# A glutamate and a strand edge: designing a minibinder for an archaeal hydro-lyase domain

A glutamate sits just past a short helix near the target's amino terminus, and the starting binder surrounds it with charged, polar and aromatic side chains. The target is an archaeal Fe-S hydro-lyase tartrate dehydratase beta-type catalytic domain-containing protein, and its partner is a 67-residue minibinder. Nothing here has been assayed; every structure and every effect on binding is a model's prediction.

Target sequence: MDEREVSELRAGDVVKVTGEIVTARDKAYARALKILRSGKKLPLNLERAVVYHCGPLAEKNEKGWRIISAGPTTSARMDDMQVEFVRLTGVKALIGKGGVREEVARELSSLGCVYLAFTGGAGVLAARAVKRVSKVFWLELGEAEAVWVLKVEKFGPLIVGVDALGGNLYRR

Starting binder: MVPIILDGYILHVESKYYRELIKAVREKKLKGRKFKSPNGPIIKYKLIDNILTLEYSNGTTRTIIIE

Modelled complex:
Amino acid sequence: MDEREVSELRAGDVVKVTGEIVTARDKAYARALKILRSGKKLPLNLERAVVYHCGPLAEKNEKGWRIISAGPTTSARMDDMQVEFVRLTGVKALIGKGGVREEVARELSSLGCVYLAFTGGAGVLAARAVKRVSKVFWLELGEAEAVWVLKVEKFGPLIVGVDALGGNLYRR
Amino acid sequence: MVPIILDGYILHVESKYYRELIKAVREKKLKGRKFKSPNGPIIKYKLIDNILTLEYSNGTTRTIIIE
């Protein structure tokens, strides 16, 4: 196990992300897992990536794709898939809303993956941080279910809900 | 917020951990074990201008831009 990429973020920290983030939700997770379980490679490398639980609304114009809406999808919908997805891909951060259940949080933390969350409807204007669409995969799943690669600047604010040191804001 | 450079990302972080780390570096009182990390203790650091580079015991490096 290579631990050198594990984040020093702490539960309760506030974060904004600049870089490329990758969207995935229900159908993209299911397809990705089916591919990976068969020993095959995904069409993109997710090692050390930031994955955002989101079904974007987009439109195509003369300059390419434009993101109209990019609010978060409730992360608990992927609770049965998130841990295996992270284990098989090497994703280092998940962004969503609403948290994850305790056993998922514990497993993500042990894999060195942090969970970042929009709170209180803060993600309504998330599309403003999207500067361009770099790539899209699996549009045949439906626009909201496709995998979008988005260049973002200061995306957030996000709260660290689960850190890699056992911190978990969702623990009861 | 403090900018942290991480594998093709810039993370803009509001964090007690990083604020205290930066203070310790400026005061020349950095102690690796005092700043717990999943990457182990900090074993080296270098501050050139406003760029702080850290090396952790597991070989991980971090770049922090400070003021």

The glutamate is target Glu8, which forms a salt bridge with binder Arg62. Elsewhere, Ile10 and His12 in the binder's second strand, and Glu14 just beyond it, pair backbone to backbone with target Thr18, Lys16 and Val14. Each mutant is made from and compared with the reference, the best design so far. Target residues are labelled as such; all others are the binder's.

## The loops facing the target

We begin with lysine in place of Pro38 and asparagine in place of Tyr56, a pair predicted to impair binding severely. The loop proline rests against target Val6 and Leu165, whereas lysine leaves the valine and hydrogen-bonds to the backbone of target Ala164. On the fourth strand, asparagine hardly reaches target Glu8, against which the tyrosine lies. Lost packing at either position could be responsible.

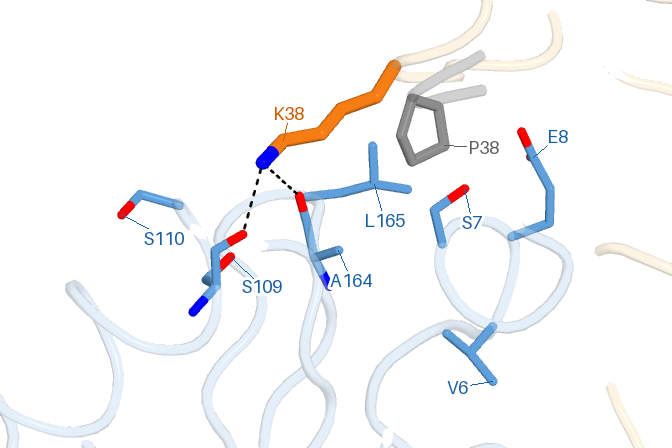
Lysine (orange) in place of Pro38 (gray), with target residues in blue, including Val6, Ala164 and Leu165. Dashes in these pictures mark polar contacts in a single prediction; a bond that most other predictions lack is treated as absent in the text.

With methionine in place of Glu14 and valine in place of Tyr56, the predicted effect is negative. Methionine keeps the backbone bond to target Val14 and adds packing there, but Val56 has no lasting hold on the target, and Ser15 lets go of target Asp13. The new hydrophobic contact apparently fails to cover these losses.

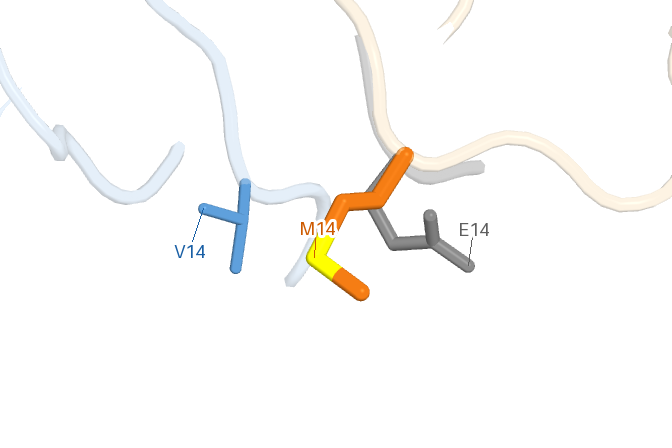
Methionine in place of Glu14, beside target Val14.

Aspartate in place of Glu14, on its own, is predicted to improve binding. The shorter side chain keeps its charge, and the backbone bond to target Val14 persists. Farther off, Pro38 gains contact with target Ala164 while Asn39 loses a hydrogen bond to target Glu8. These shifts do not readily explain the gain. This mutant becomes the reference.

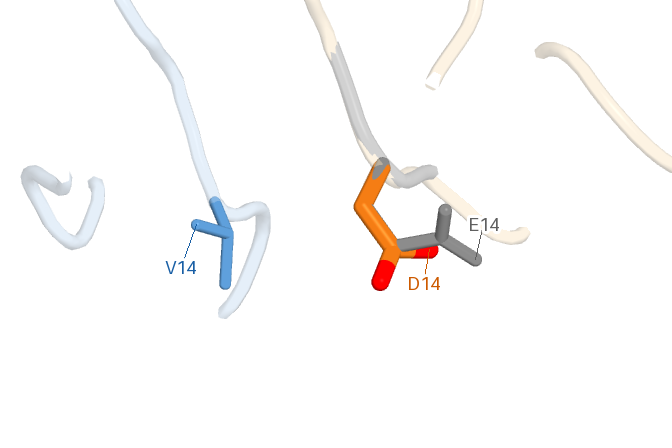
Aspartate in place of Glu14, beside target Val14.

## The strand edge and the target's short helix

Glutamate in place of Pro3, together with threonine in place of Val13, is predicted to boost binding. Neither residue at position 3, in the first strand, engages the target steadily. In the second strand, Val13 leans on target Leu9, whereas threonine meets target Val15 and hydrogen-bonds to the backbone of target Val14, which Asp14 releases. A valine-like shape with a hydroxyl may suit this strand edge, although the pair cannot be separated. Both mutations carry forward.

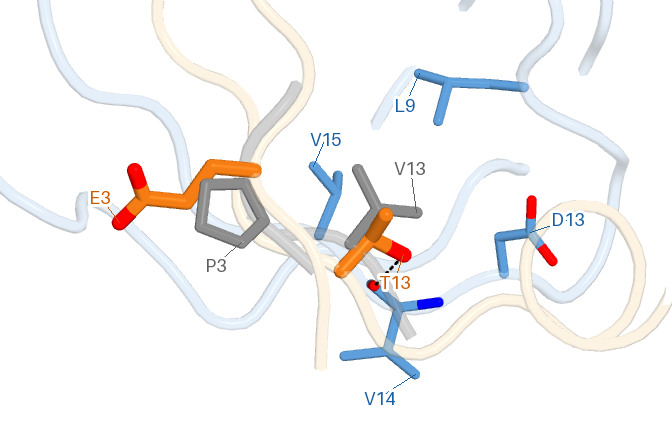
Threonine in place of Val13 and glutamate in place of Pro3, with target Leu9, Asp13, Val14 and Val15.

The mutant with glutamine in place of Tyr17 and leucine in place of Pro38 is superior by the score. In the binder's first helix, position 17 trades packing against target Arg10 for a hydrogen bond to the backbone of target Glu8. Leucine retains the contact with target Leu165 and exchanges proline's other partners for target Glu3 and Ser7. Either change may seat the binder better along the short helix, and both enter the reference.

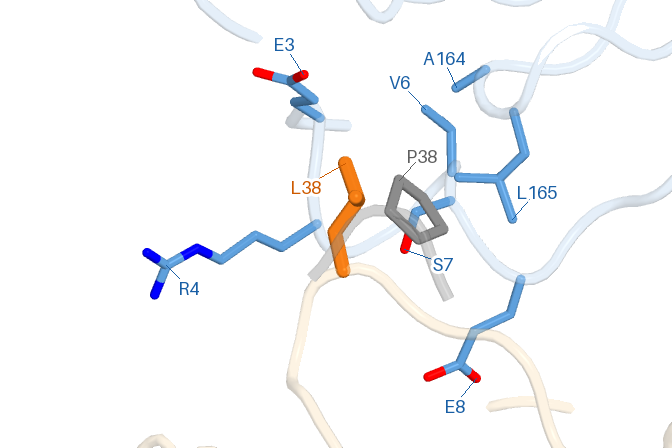
Leucine in place of Pro38, among target residues including Glu3, Val6, Ser7 and Leu165.

Tyrosine in place of Leu6, with valine in place of Thr13, is predicted to diminish binding greatly. Leu6, in the first strand, touches target Met1 and Glu5; tyrosine keeps only the latter. Valine returns to target Leu9 and gives up threonine's hydrogen bond, although Asp14 recovers its own. Both the bulky ring and the missing hydroxyl are plausible costs.

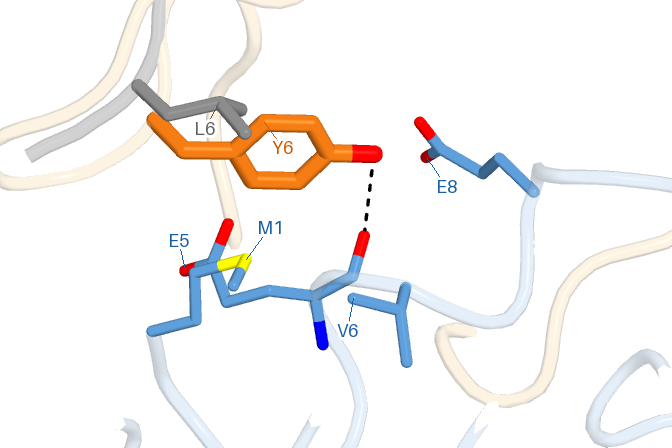
Tyrosine in place of Leu6, near target Met1, Glu5, Val6 and Glu8.

## The second strand and the loop before it

For serine in place of Ile10 and arginine in place of Tyr56, the predicted effect is strongly negative. Serine preserves the backbone pairing with target Thr18, and arginine turns a hydrogen bond with target Glu8 into a salt bridge. However, Leu6 and Tyr9 lose contact with target Met1. Serine favors strands less than isoleucine does, and another positive charge near Arg62 may be unwelcome.

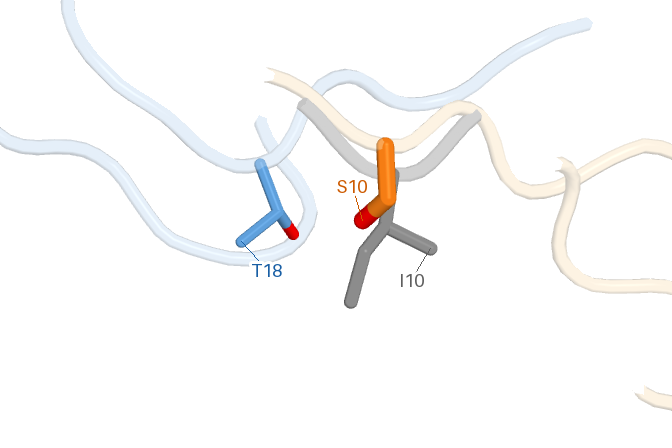
Serine in place of Ile10, opposite target Thr18.

Aspartate in place of His12 and isoleucine in place of Lys36 give a mutant far inferior by the score. The model cannot place it reliably, so its contacts are unknown. In the reference, His12 lies against target Lys16, Thr18 and Lys154 and hydrogen-bonds to the threonine, while loop residue Lys36 only grazes the target. Losing histidine therefore seems the likelier cause, though it is not tested alone.

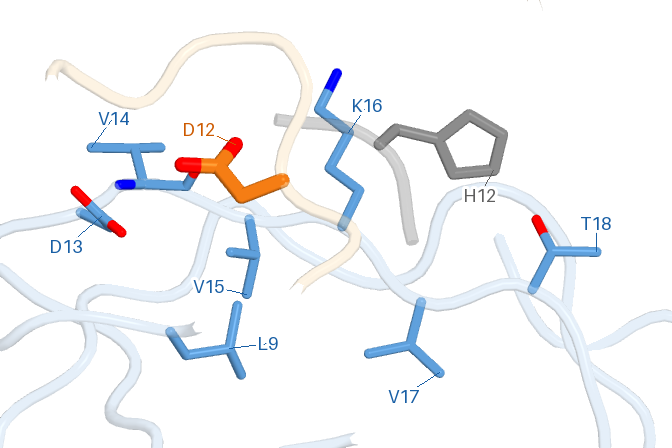
Aspartate in place of His12, laid onto the reference's pose, with target residues including Lys16, Val17 and Thr18.

Tryptophan in place of Tyr9, combined with histidine in place of Tyr18, is predicted to impair binding sharply. Tyr9 lies across target Met1, Gly19, Glu20 and Val50 and hydrogen-bonds to that glutamate's backbone. Tryptophan spreads more widely but lacks the bond. In the first helix, position 18 loses its hydrogen bond to target Glu8, and elsewhere Asp7 loses its salt bridge with target Arg48. Broader packing seems a poor exchange for these polar links.

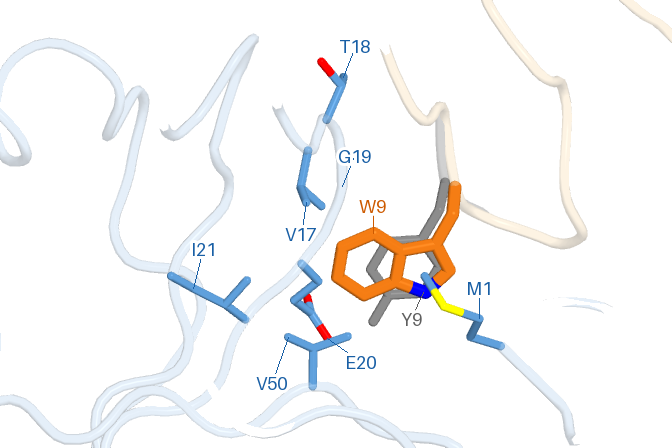
Tryptophan in place of Tyr9, with target Met1, Val17 through Ile21, and Val50.

Now take arginine in place of Tyr9 and lysine in place of Asn58: the predicted effect is negative and large. Arginine hydrogen-bonds to the backbones of target Glu20 and Arg48, but abandons target Met1 and Gly19. Loop position 58 merely brushes the target before and after. Together with the tryptophan mutant, this suggests that position 9 benefits from both tyrosine's ring and its hydroxyl, though each mutant carries another change.

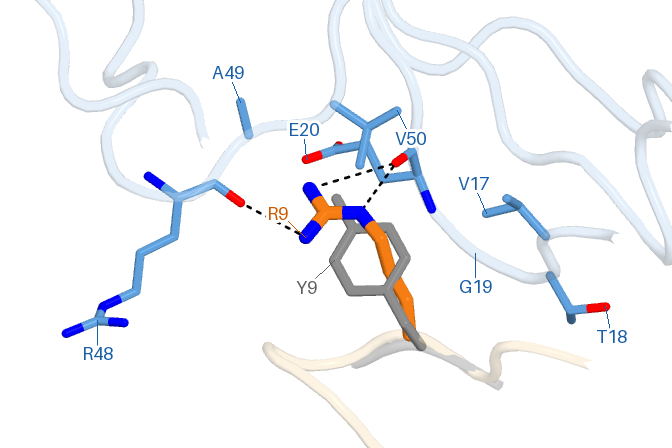
Arginine in place of Tyr9, with target residues including Glu20, Arg48, Ala49 and Val50.

Tyrosine in place of Asp7, a single mutation, is predicted to diminish binding greatly. This loop aspartate makes backbone hydrogen bonds to target Glu5 and Arg48, plus a salt bridge with that arginine. Tyrosine offers only packing, against target Glu3, Glu5 and Arg48, and Leu6, Tyr9 and Leu11 all come away from target Met1. The aspartate probably anchors the loop and so positions its neighbors.

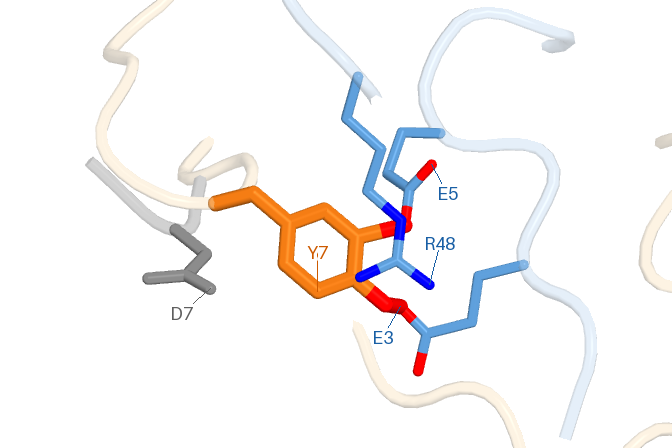
Tyrosine in place of Asp7, near target Glu3, Glu5 and Arg48.

## Around target Ser7, Glu8 and Arg10

Asparagine in place of Ser37 leaves predicted binding about the same. The loop serine skims target Ser7, and the somewhat larger amide settles against it. That extra contact appears to add little, so the reference keeps serine.

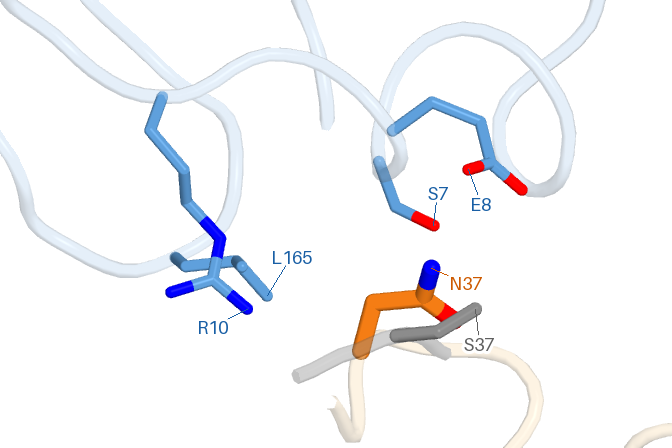
Asparagine in place of Ser37, with target Ser7, Glu8, Arg10 and Leu165.

With tyrosine in place of Phe35 and serine in place of Lys36, the predicted effect is roughly neutral. In this same loop, Tyr35 just reaches target Arg10, where phenylalanine has no consistent contact, and Ser36 turns a glancing approach to that arginine into a backbone hydrogen bond. Tyr56, however, loses its bond to target Glu8. Gain and loss may cancel, and neither mutation is kept.

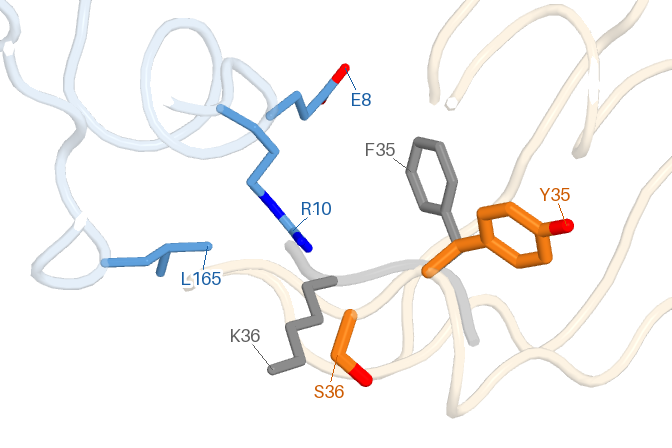
Serine in place of Lys36 and tyrosine in place of Phe35, with target Glu8, Arg10 and Leu165.

The mutant with tyrosine in place of Leu6 and tyrosine in place of Gln17 is far inferior by the score. Position 6 moves from target Met1 and Glu5 to target Val6. Tyr17 lies against target Glu8 and Arg10 without glutamine's hydrogen bond. As in the earlier Tyr6 mutant, Asp7 loses its bond to target Glu5 and Leu11 leaves target Met1, suggesting, without proving, that the ring at position 6 disturbs this corner.

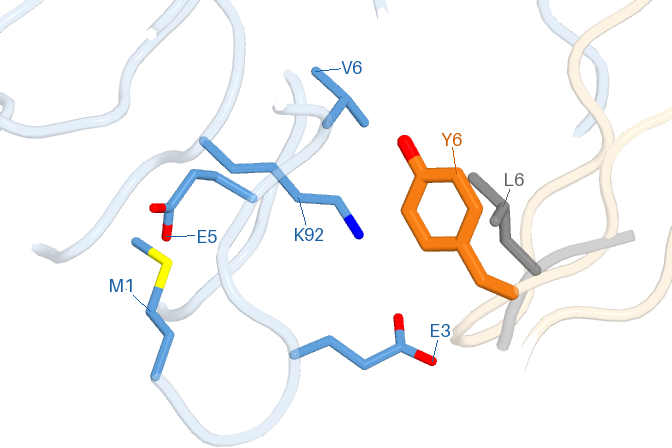
Tyrosine in place of Leu6, with target Met1, Glu3, Glu5, Val6 and Lys92.

Lysine in place of Tyr18 and histidine in place of Arg62 are together predicted to impair binding severely. No dependable arrangement of the complex emerges, so only the old contacts can guide us. Tyr18 hydrogen-bonds to target Glu8, and Arg62, on the fifth strand, pairs with its charge. Histidine is shorter than arginine and mostly neutral, and lysine may be poorly placed to compensate.

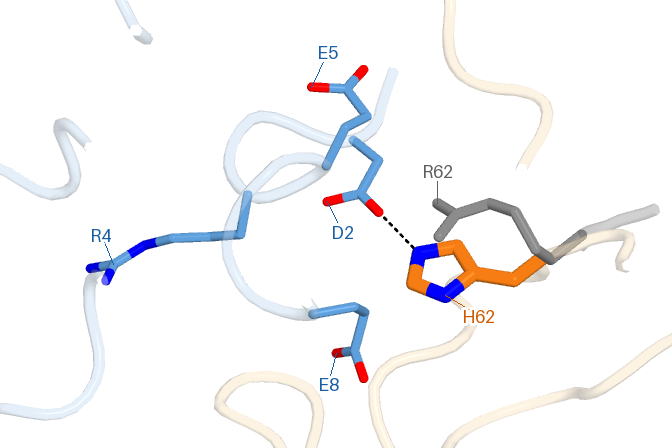
Histidine in place of Arg62, with target Asp2, Arg4, Glu5 and Glu8.

For glutamine in place of Ser37, the predicted effect is strongly negative. Serine's light touch on target Ser7 gives way to no stable contact, Asn39 loses its hydrogen bond to the backbone of target Arg4, and Leu6 and Leu11 leave target Met1. Since asparagine is tolerated here, the trouble probably lies in glutamine's extra length rather than its amide.

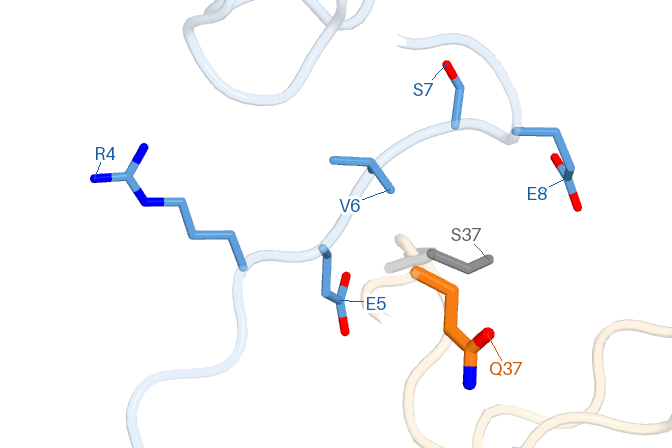
Glutamine in place of Ser37, with target Arg4 through Glu8.

## The interface as a whole

The best design overall carries glutamate in place of Pro3, threonine in place of Val13, aspartate in place of Glu14, glutamine in place of Tyr17 and leucine in place of Pro38. It is far superior to the start by the score, and its interface is modelled with confidence.

Final binder: MVEIILDGYILHTDSKQYRELIKAVREKKLKGRKFKSLNGPIIKYKLIDNILTLEYSNGTTRTIIIE

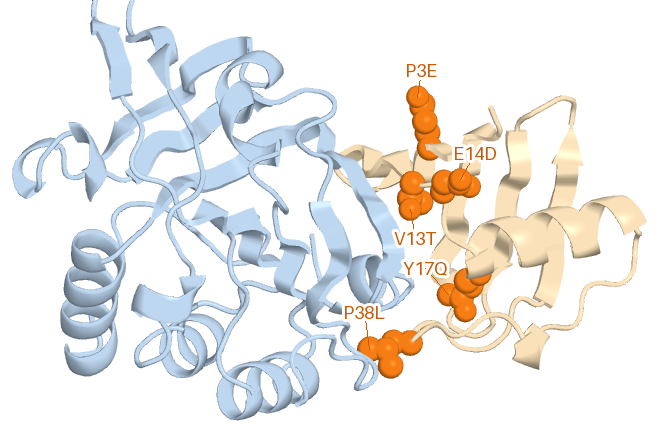
The whole final complex, with the target pale blue, the binder pale orange and side chains that differ from the start as orange spheres.

The predictions favor a binder that pairs its second strand with the target's strand through Ile10 and His12, supported by well-placed polar groups. These are an aspartate at position 7 for target Arg48, a tyrosine at 9 that both packs and hydrogen-bonds, the histidine at 12 against target Thr18, and a threonine at 13. Aspartate is preferred to glutamate at 14, while leucines at 6 and 11 cover target Met1.

Around target Glu8, they favor arginine at 62 for its charge, tyrosines at 18 and 56 for hydrogen bonds, and glutamine at 17 for its backbone, with leucine at 38 reaching the short helix and target Leu165. Most of these preferences come from paired mutations and remain tentative, as does the warning against larger rings at 6 and 9. The clearest things to avoid are tyrosine in place of Asp7 and glutamine at position 37, where the predictions favor the shorter serine or asparagine.